Scientist: Which surface of the target, a bacterial histidine phosphatase family protein, does this minibinder cover?

Colleague: A helical stretch with neighboring strand and loop residues, mixing aromatic, aliphatic and charged side chains. All structures and outcomes here are computed, not measured in an assay.

Scientist: The target is: MKRLILIRHAKAEPAEKANTRDVDRALSPRGQRDAQRMGQWLGGIIPSVDRVIASPARRTRETAEELMRFWQPVPPAIEYVDRLYLPSLDEVWAVIWSFEPVWETVALIGHNPSISELRDALTGTAHAPMPTCAIAVLRCQASSWAHVLPQRCSIEHYRTPAES

The starting binder is: MREEVERLFEEAKGDPALIRSRARELYSKYGEEVLEPLMEIVRKLLRLAGDDEERKREIYSIRHFELVPR

In silico complex, binder last:
Amino acid sequence: MKRLILIRHAKAEPAEKANTRDVDRALSPRGQRDAQRMGQWLGGIIPSVDRVIASPARRTRETAEELMRFWQPVPPAIEYVDRLYLPSLDEVWAVIWSFEPVWETVALIGHNPSISELRDALTGTAHAPMPTCAIAVLRCQASSWAHVLPQRCSIEHYRTPAES
Amino acid sequence: MREEVERLFEEAKGDPALIRSRARELYSKYGEEVLEPLMEIVRKLLRLAGDDEERKREIYSIRHFELVPR
Repeated sequence: MKRLILIRHAKAEPAEKANTRDVDRALSPRGQRDAQRMGQWLGGIIPSVDRVIASPARRTRETAEELMRFWQPVPPAIEYVDRLYLPSLDEVWAVIWSFEPVWETVALIGHNPSISELRDALTGTAHAPMPTCAIAVLRCQASSWAHVLPQRCSIEHYRTPAES
Repeated sequence: MREEVERLFEEAKGDPALIRSRARELYSKYGEEVLEPLMEIVRKLLRLAGDDEERKREIYSIRHFELVPR
């Protein structure tokens, strides 16, 4: 049984206001606070993960950094995967299938719409799109990441910053 | 079956398109049991690709042999 933690990056500054490329948009002050609160909650219920896999965008990196503060004393390794920057759903599936079989719990930090579509596909149930910094902890009926399939996961925990 | 998958890697010389084609044949023969050995090949190829993102994109497509298509 595998555990997949799906995380949409926290709120970022709009590109126009920051006069910067989309990939370089930083977290807003609200996004920083949300990531800290959500990280505290997540670390309290899931005290460690085997790997963090994230989009390379600044907003996903900064979200990861805030969450990492709550997986101590030994924080997990982070791997940034270019394929996860604004991906298609198929691209996200390919990344998940490539996870090391020894990893039991993986946190994946990405973008809408793909992160919300992935949650819905894995659980077989349509939900409202994940707001920024929302976290879905899924348990998946698979012996290896290569076997993670639609409708084979259930939501163990779900939380948004508005609820924290 | 694992020996056949490993021979596929050697015969394809790391070519993702050839690996995907042969993986479809092996999947027809062995079913889902081929998936983890195939992903061992994919992970090895990704490590060898380093920072070559276009190469990695090709390698990630290997698993999609069953999603192609209509």

What does the binder replacement p.His64Pro do?

Colleague: His64, in a loop, has no reliable contacts because the starting design lacks a credible pose. The variant is a better predicted binder and becomes the running best. Pro64 rests against target Trp97, and its rigid ring may steady the loop.

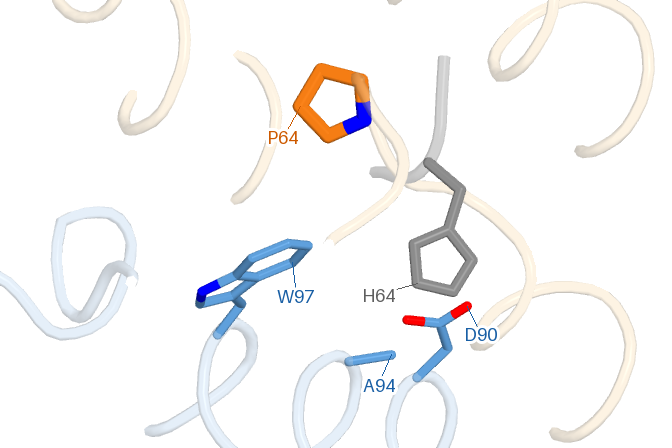
Binder p.His64Pro near target Asp90, Ala94 and Trp97, with the old side chain gray, the new orange and target residues blue. Each close-up shows one of several predicted models, with close polar atoms joined by dashes; the text follows the consensus of the predictions, so the two can differ.

Scientist: And p.Arg43Trp, in helix 3?

Colleague: Arg43 lies against target Ser98, Glu100 and Pro101 and hydrogen-bonds to the Phe99 backbone. The modelled interaction gets much weaker, with no dependable pose. A bulky indole probably cannot reproduce arginine's reach and bonding.

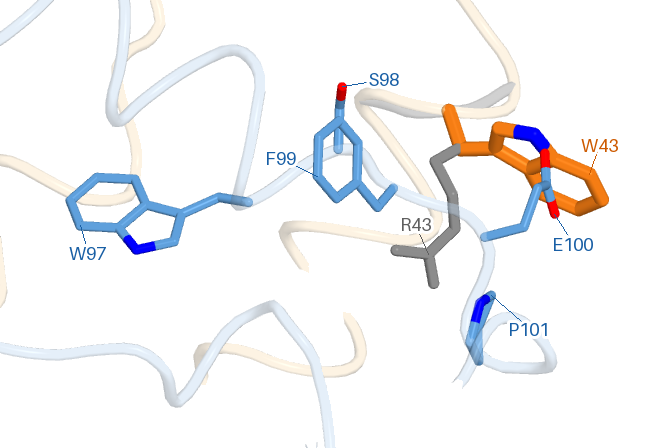
Binder p.Arg43Trp beside target residues Trp97 through Pro101.

Scientist: What about p.Leu35Phe, on the same helix?

Colleague: Leu35 meets target Leu149. The replacement is predicted to be strongly deleterious. Docking becomes uncertain, suggesting that this hydrophobic contact depends on shape.

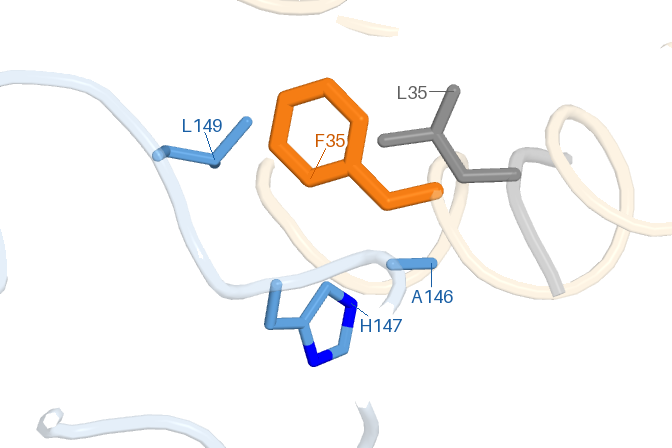
Binder p.Leu35Phe near target Ala146, His147 and Leu149.

Scientist: Suppose we combine p.Phe9Tyr, p.Arg63Gln and p.Pro69Met?

Colleague: Loop residue Arg63 touches target Asp90 and Trp97; Phe9 in helix 1 and Pro69 near the tail make no consistent contact. This is a far poorer predicted binder. It has no reliable placement, and no single replacement can be blamed.

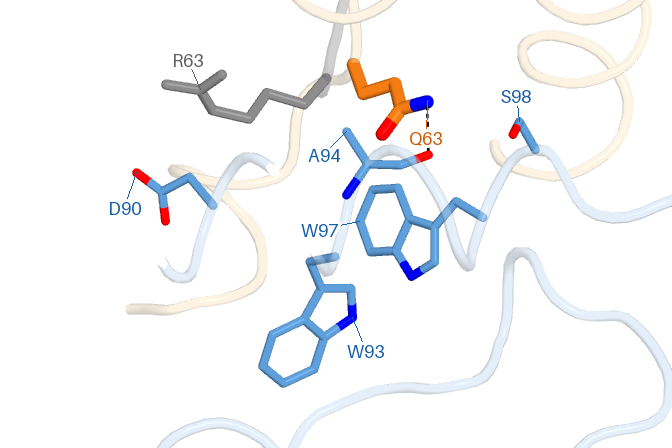
Binder p.Arg63Gln near target Asp90, Trp93 and Trp97.

Scientist: How does p.Met39Phe fare?

Colleague: Met39, in helix 3, contacts target Trp97 and Ala146. The modelled interaction weakens sharply and the pose becomes doubtful. A rigid ring may crowd that tryptophan.

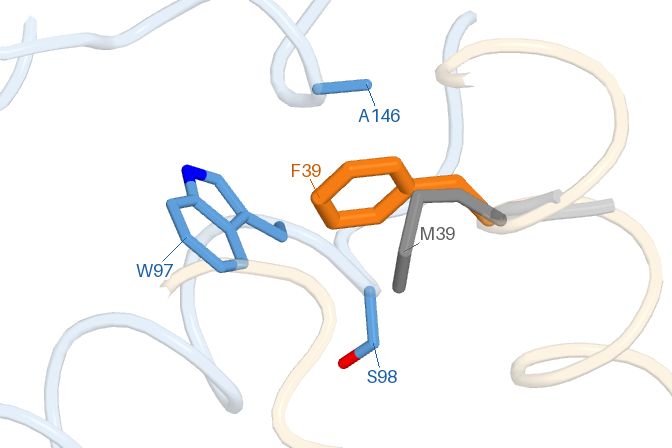
Binder p.Met39Phe near target Trp97, Ser98 and Ala146.

Scientist: And p.Tyr60Asp, in helix 4?

Colleague: Tyr60 covers target Val81, Arg83 and Val95. The prediction is strongly deleterious, without a trustworthy pose. A short, charged side chain probably covers the valines poorly.

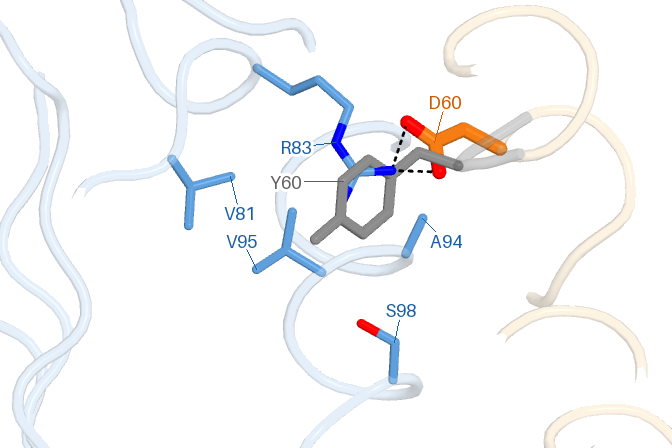
Binder p.Tyr60Asp near target Val81, Arg83 and Val95.

Scientist: What of p.Leu46Arg, p.Tyr60Met and p.Phe65Leu together?

Colleague: Leu46, in helix 3, grazes target Ser98, Tyr60 covers the same patch, and loop residue Phe65 contacts target Trp97 and Leu149. The result is a much poorer predicted binder, with no convincing pose. Losing two aromatic rings could matter, though the effects are inseparable.

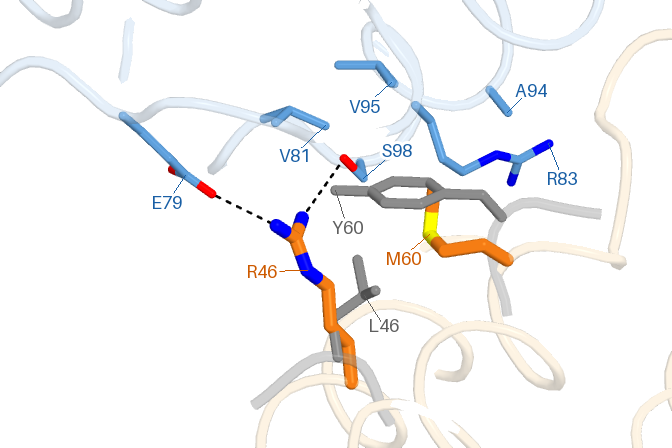
Binder p.Tyr60Met and p.Leu46Arg near target Val81, Arg83, Val95 and Ser98.

Scientist: And p.Phe65Tyr alone?

Colleague: Phe65 again starts against target Trp97 and Leu149. The modelled interaction gets far weaker, leaving the placement uncertain. The added hydroxyl may lack room or a bonding partner.

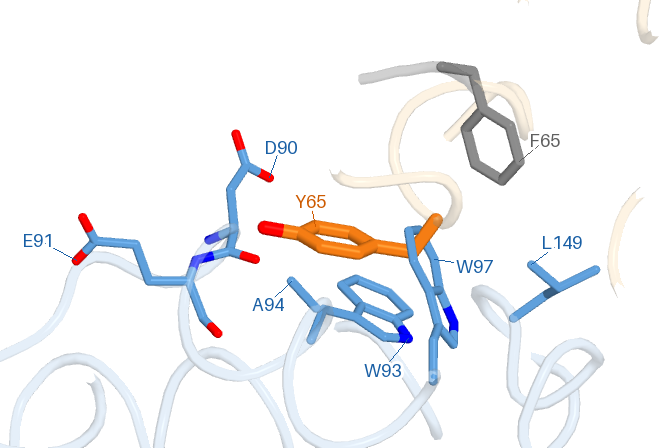
Binder p.Phe65Tyr near target Trp93, Trp97 and Leu149.

Scientist: What happens with p.Leu46Thr, p.Arg47Tyr and p.Arg63Ile?

Colleague: Leu46 brushes target Ser98, its neighbor Arg47 forms a salt bridge with target Glu100, and Arg63 touches target Asp90 and Trp97. The combination is predicted to be highly deleterious. No clear pose emerges; losing the bridge may contribute.

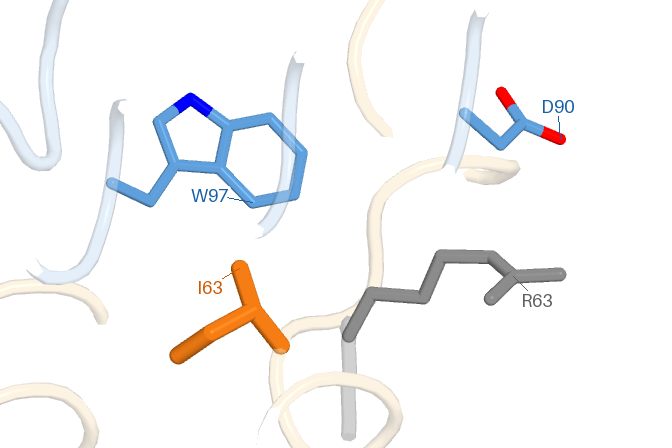
Binder p.Arg63Ile near target Asp90 and Trp97.

Scientist: How about p.Glu32Lys, p.Glu53Asp and p.Phe65Tyr?

Colleague: Glu32, in helix 3, pairs with target Arg152, touches Leu149 and bonds through its backbone to His147. Glu53, in helix 4, abuts the like-charged target Asp82, and Phe65 keeps its earlier partners. This is a far poorer predicted binder, lacking a reliable pose. Tyr65 could suffice to explain that, although lysine might also repel target Arg152.

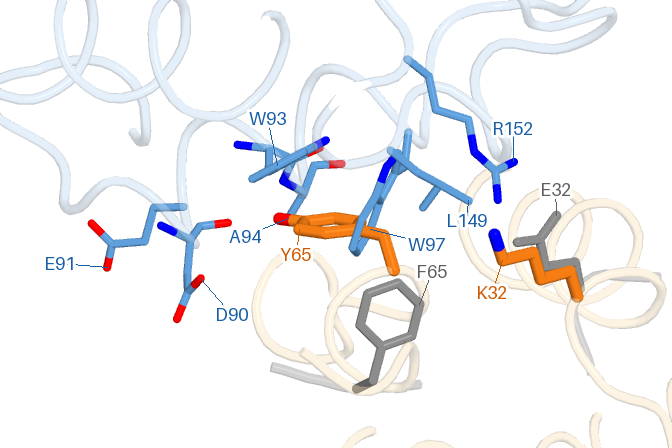
Binder p.Phe65Tyr and p.Glu32Lys near target Trp97, Leu149 and Arg152.

Scientist: And p.Ala17Asp, p.Met39Ala and p.Arg63Gln?

Colleague: Ala17, in helix 2, has no steady partner. Met39 touches target Trp97 and Ala146, and Arg63 touches target Asp90 and Trp97. The modelled interaction gets much stronger, making this the running best.

Asp17 stays uninvolved, while Gln63 hydrogen-bonds to target Asp90 and meets Trp93. Ala39 retains target Trp97, which gains binder Leu38 and Val42 but loses Phe65. A smaller residue 39 may let the helix settle closer. Credit remains shared, and Gln63 also appeared in a much poorer variant.

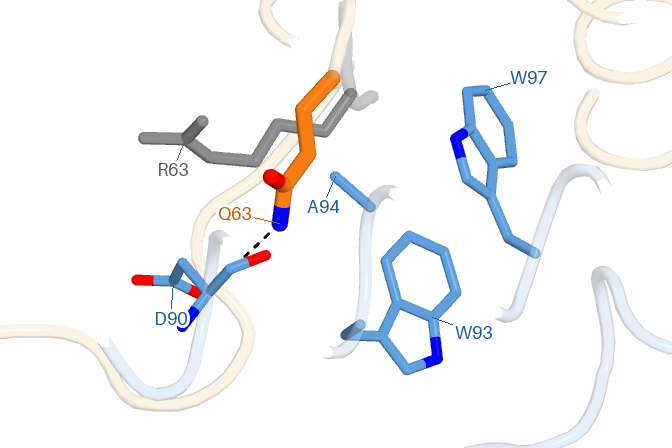
Binder p.Arg63Gln near target Asp90, Trp93, Ala94 and Trp97.

Scientist: What do p.Glu32Ile and p.Glu53Asn do?

Colleague: Glu32 still engages target His147, Leu149 and Arg152, and Glu53 sits near target Asp82. The pair is predicted to be roughly neutral, so the running best stays. Ile32 keeps only the backbone bond, and Asn53 touches target Asp82. Binder Val42 gains target Ser98, while Gln63 loses its hydrogen bond. Relieved repulsion may offset the lost salt bridge, or neither may matter much.

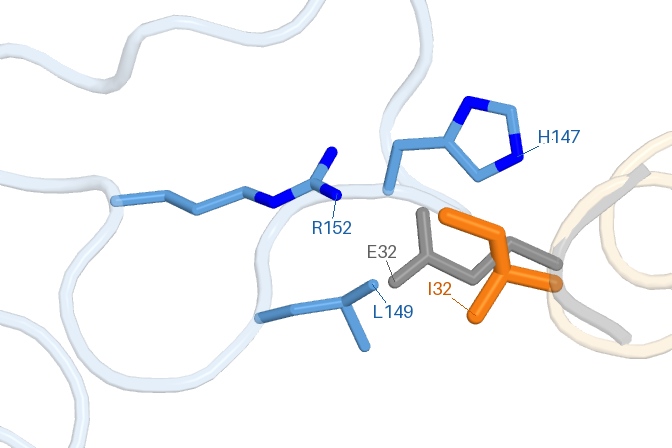
Binder p.Glu32Ile near target His147, Leu149 and Arg152.

Scientist: And p.Arg47Leu with p.Phe65Pro?

Colleague: Arg47 pairs with target Glu100, and Phe65 now lies against target Trp93 and Leu149. The modelled interaction becomes far weaker, with no credible pose. Losing either the charge or the aromatic ring could be responsible.

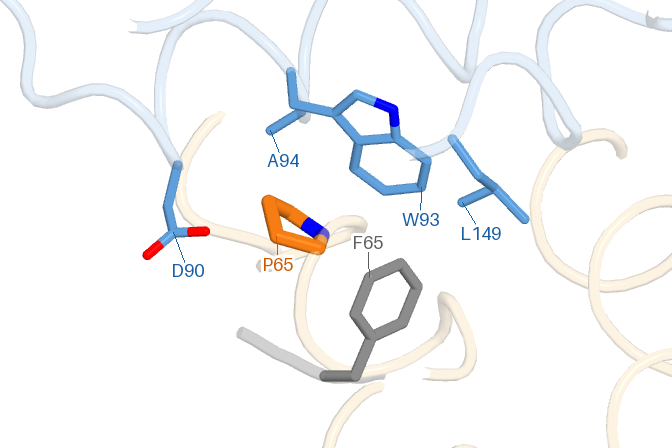
Binder p.Phe65Pro near target Trp93 and Leu149.

Scientist: What about p.Pro16Val with p.Glu66Asp?

Colleague: Pro16, in helix 2, has no regular target contact, and loop residue Glu66 just grazes target Asp90. The pair is predicted to be beneficial and becomes the running best. Val16 makes no steady contact either, and Asp66 sits near the like-charged target Asp90, so these contacts don't explain the gain. Elsewhere, Val42 reaches target Ser98 and Gln63 bonds to the target Asp90 backbone, perhaps reflecting a subtle shift.

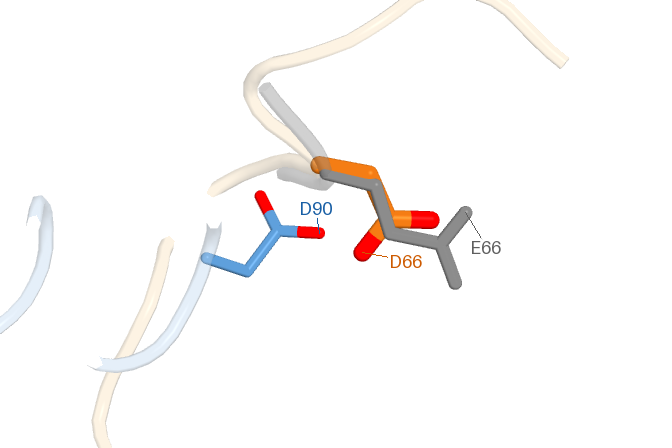
Binder p.Glu66Asp beside target Asp90.

Scientist: How do p.Leu35Val, p.Glu36Arg and p.Arg57Phe fare?

Colleague: Leu35 touches target Leu149, Glu36 hydrogen-bonds to target Ser144, and Arg57, in helix 4, leans on target Arg83 despite their shared charge. The variant is a much poorer predicted binder, with uncertain docking. Valine may fall short of target Leu149, but the other replacements could also contribute.

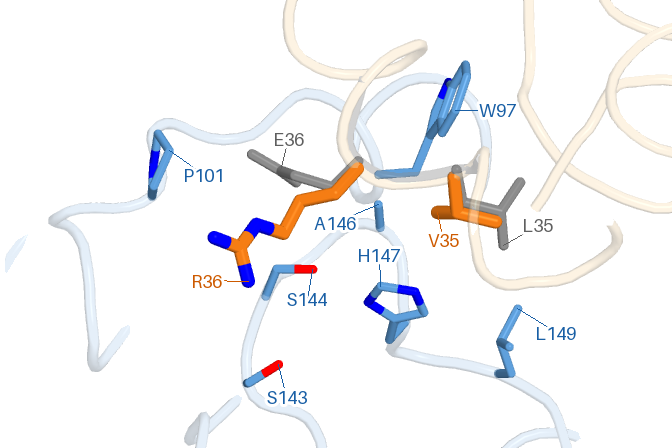
Binder p.Glu36Arg and p.Leu35Val near target Ser144, Ala146 and Leu149.

Scientist: And p.Glu32Ala, p.Leu35Lys and p.Gln63Leu?

Colleague: Glu32 and Leu35 share target Leu149, with Glu32 also engaging His147 and Arg152. Gln63 bonds to the target Asp90 backbone and touches Ala94. The set is predicted to be strongly deleterious, and no dependable pose remains. Charge at the hydrophobic position 35 is a plausible cause, though not isolated.

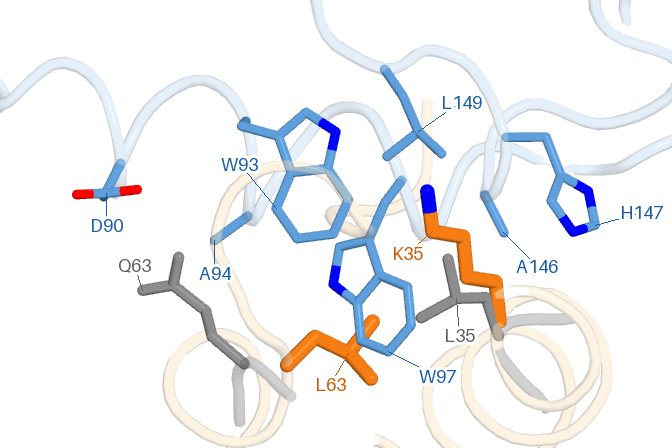
Binder p.Leu35Lys and p.Gln63Leu near target Asp90, Ala94 and Leu149.

Scientist: Which design is best overall?

Colleague: The one carrying p.Pro16Val, p.Ala17Asp, p.Met39Ala, p.Arg63Gln, p.His64Pro and p.Glu66Asp. It is a far better predicted binder than the start, with a confidently modelled interface.

Its sequence is: MREEVERLFEEAKGDVDLIRSRARELYSKYGEEVLEPLAEIVRKLLRLAGDDEERKREIYSIQPFDLVPR

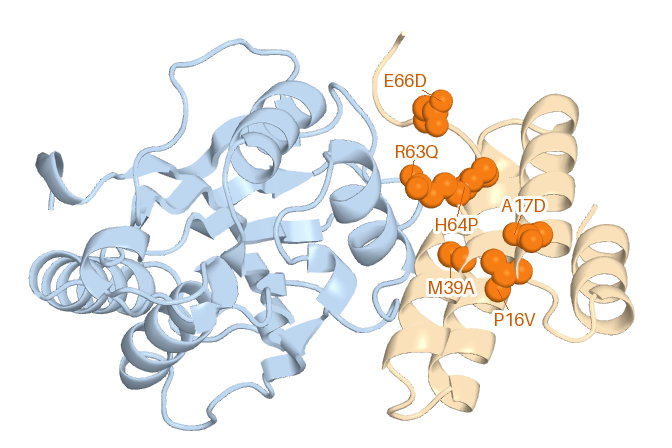
The final complex, with the target pale blue, the binder pale orange and side chains differing from the start as orange spheres.

Scientist: So what does this target want from a binder?

Colleague: The predictions favor close, mostly nonpolar packing around the target's tryptophans. Binder Leu38, Ala39, Val42 and Pro64 surround Trp97, while Pro64, Phe65 and Leu67 cover Trp93. Leu35 and Phe65 suit target Leu149, and aromatic Tyr60 suits target Val81 and Val95.

Among polar contacts, they favor Arg43 at the target's Phe99 backbone and, less certainly, Arg47 opposite Glu100 and Gln63 beside Asp90. Positions 32 and 53 appear more tolerant, at least when changed together. Avoid large rings at 35, 39 and 43, aspartate at 60, and an added hydroxyl at 65.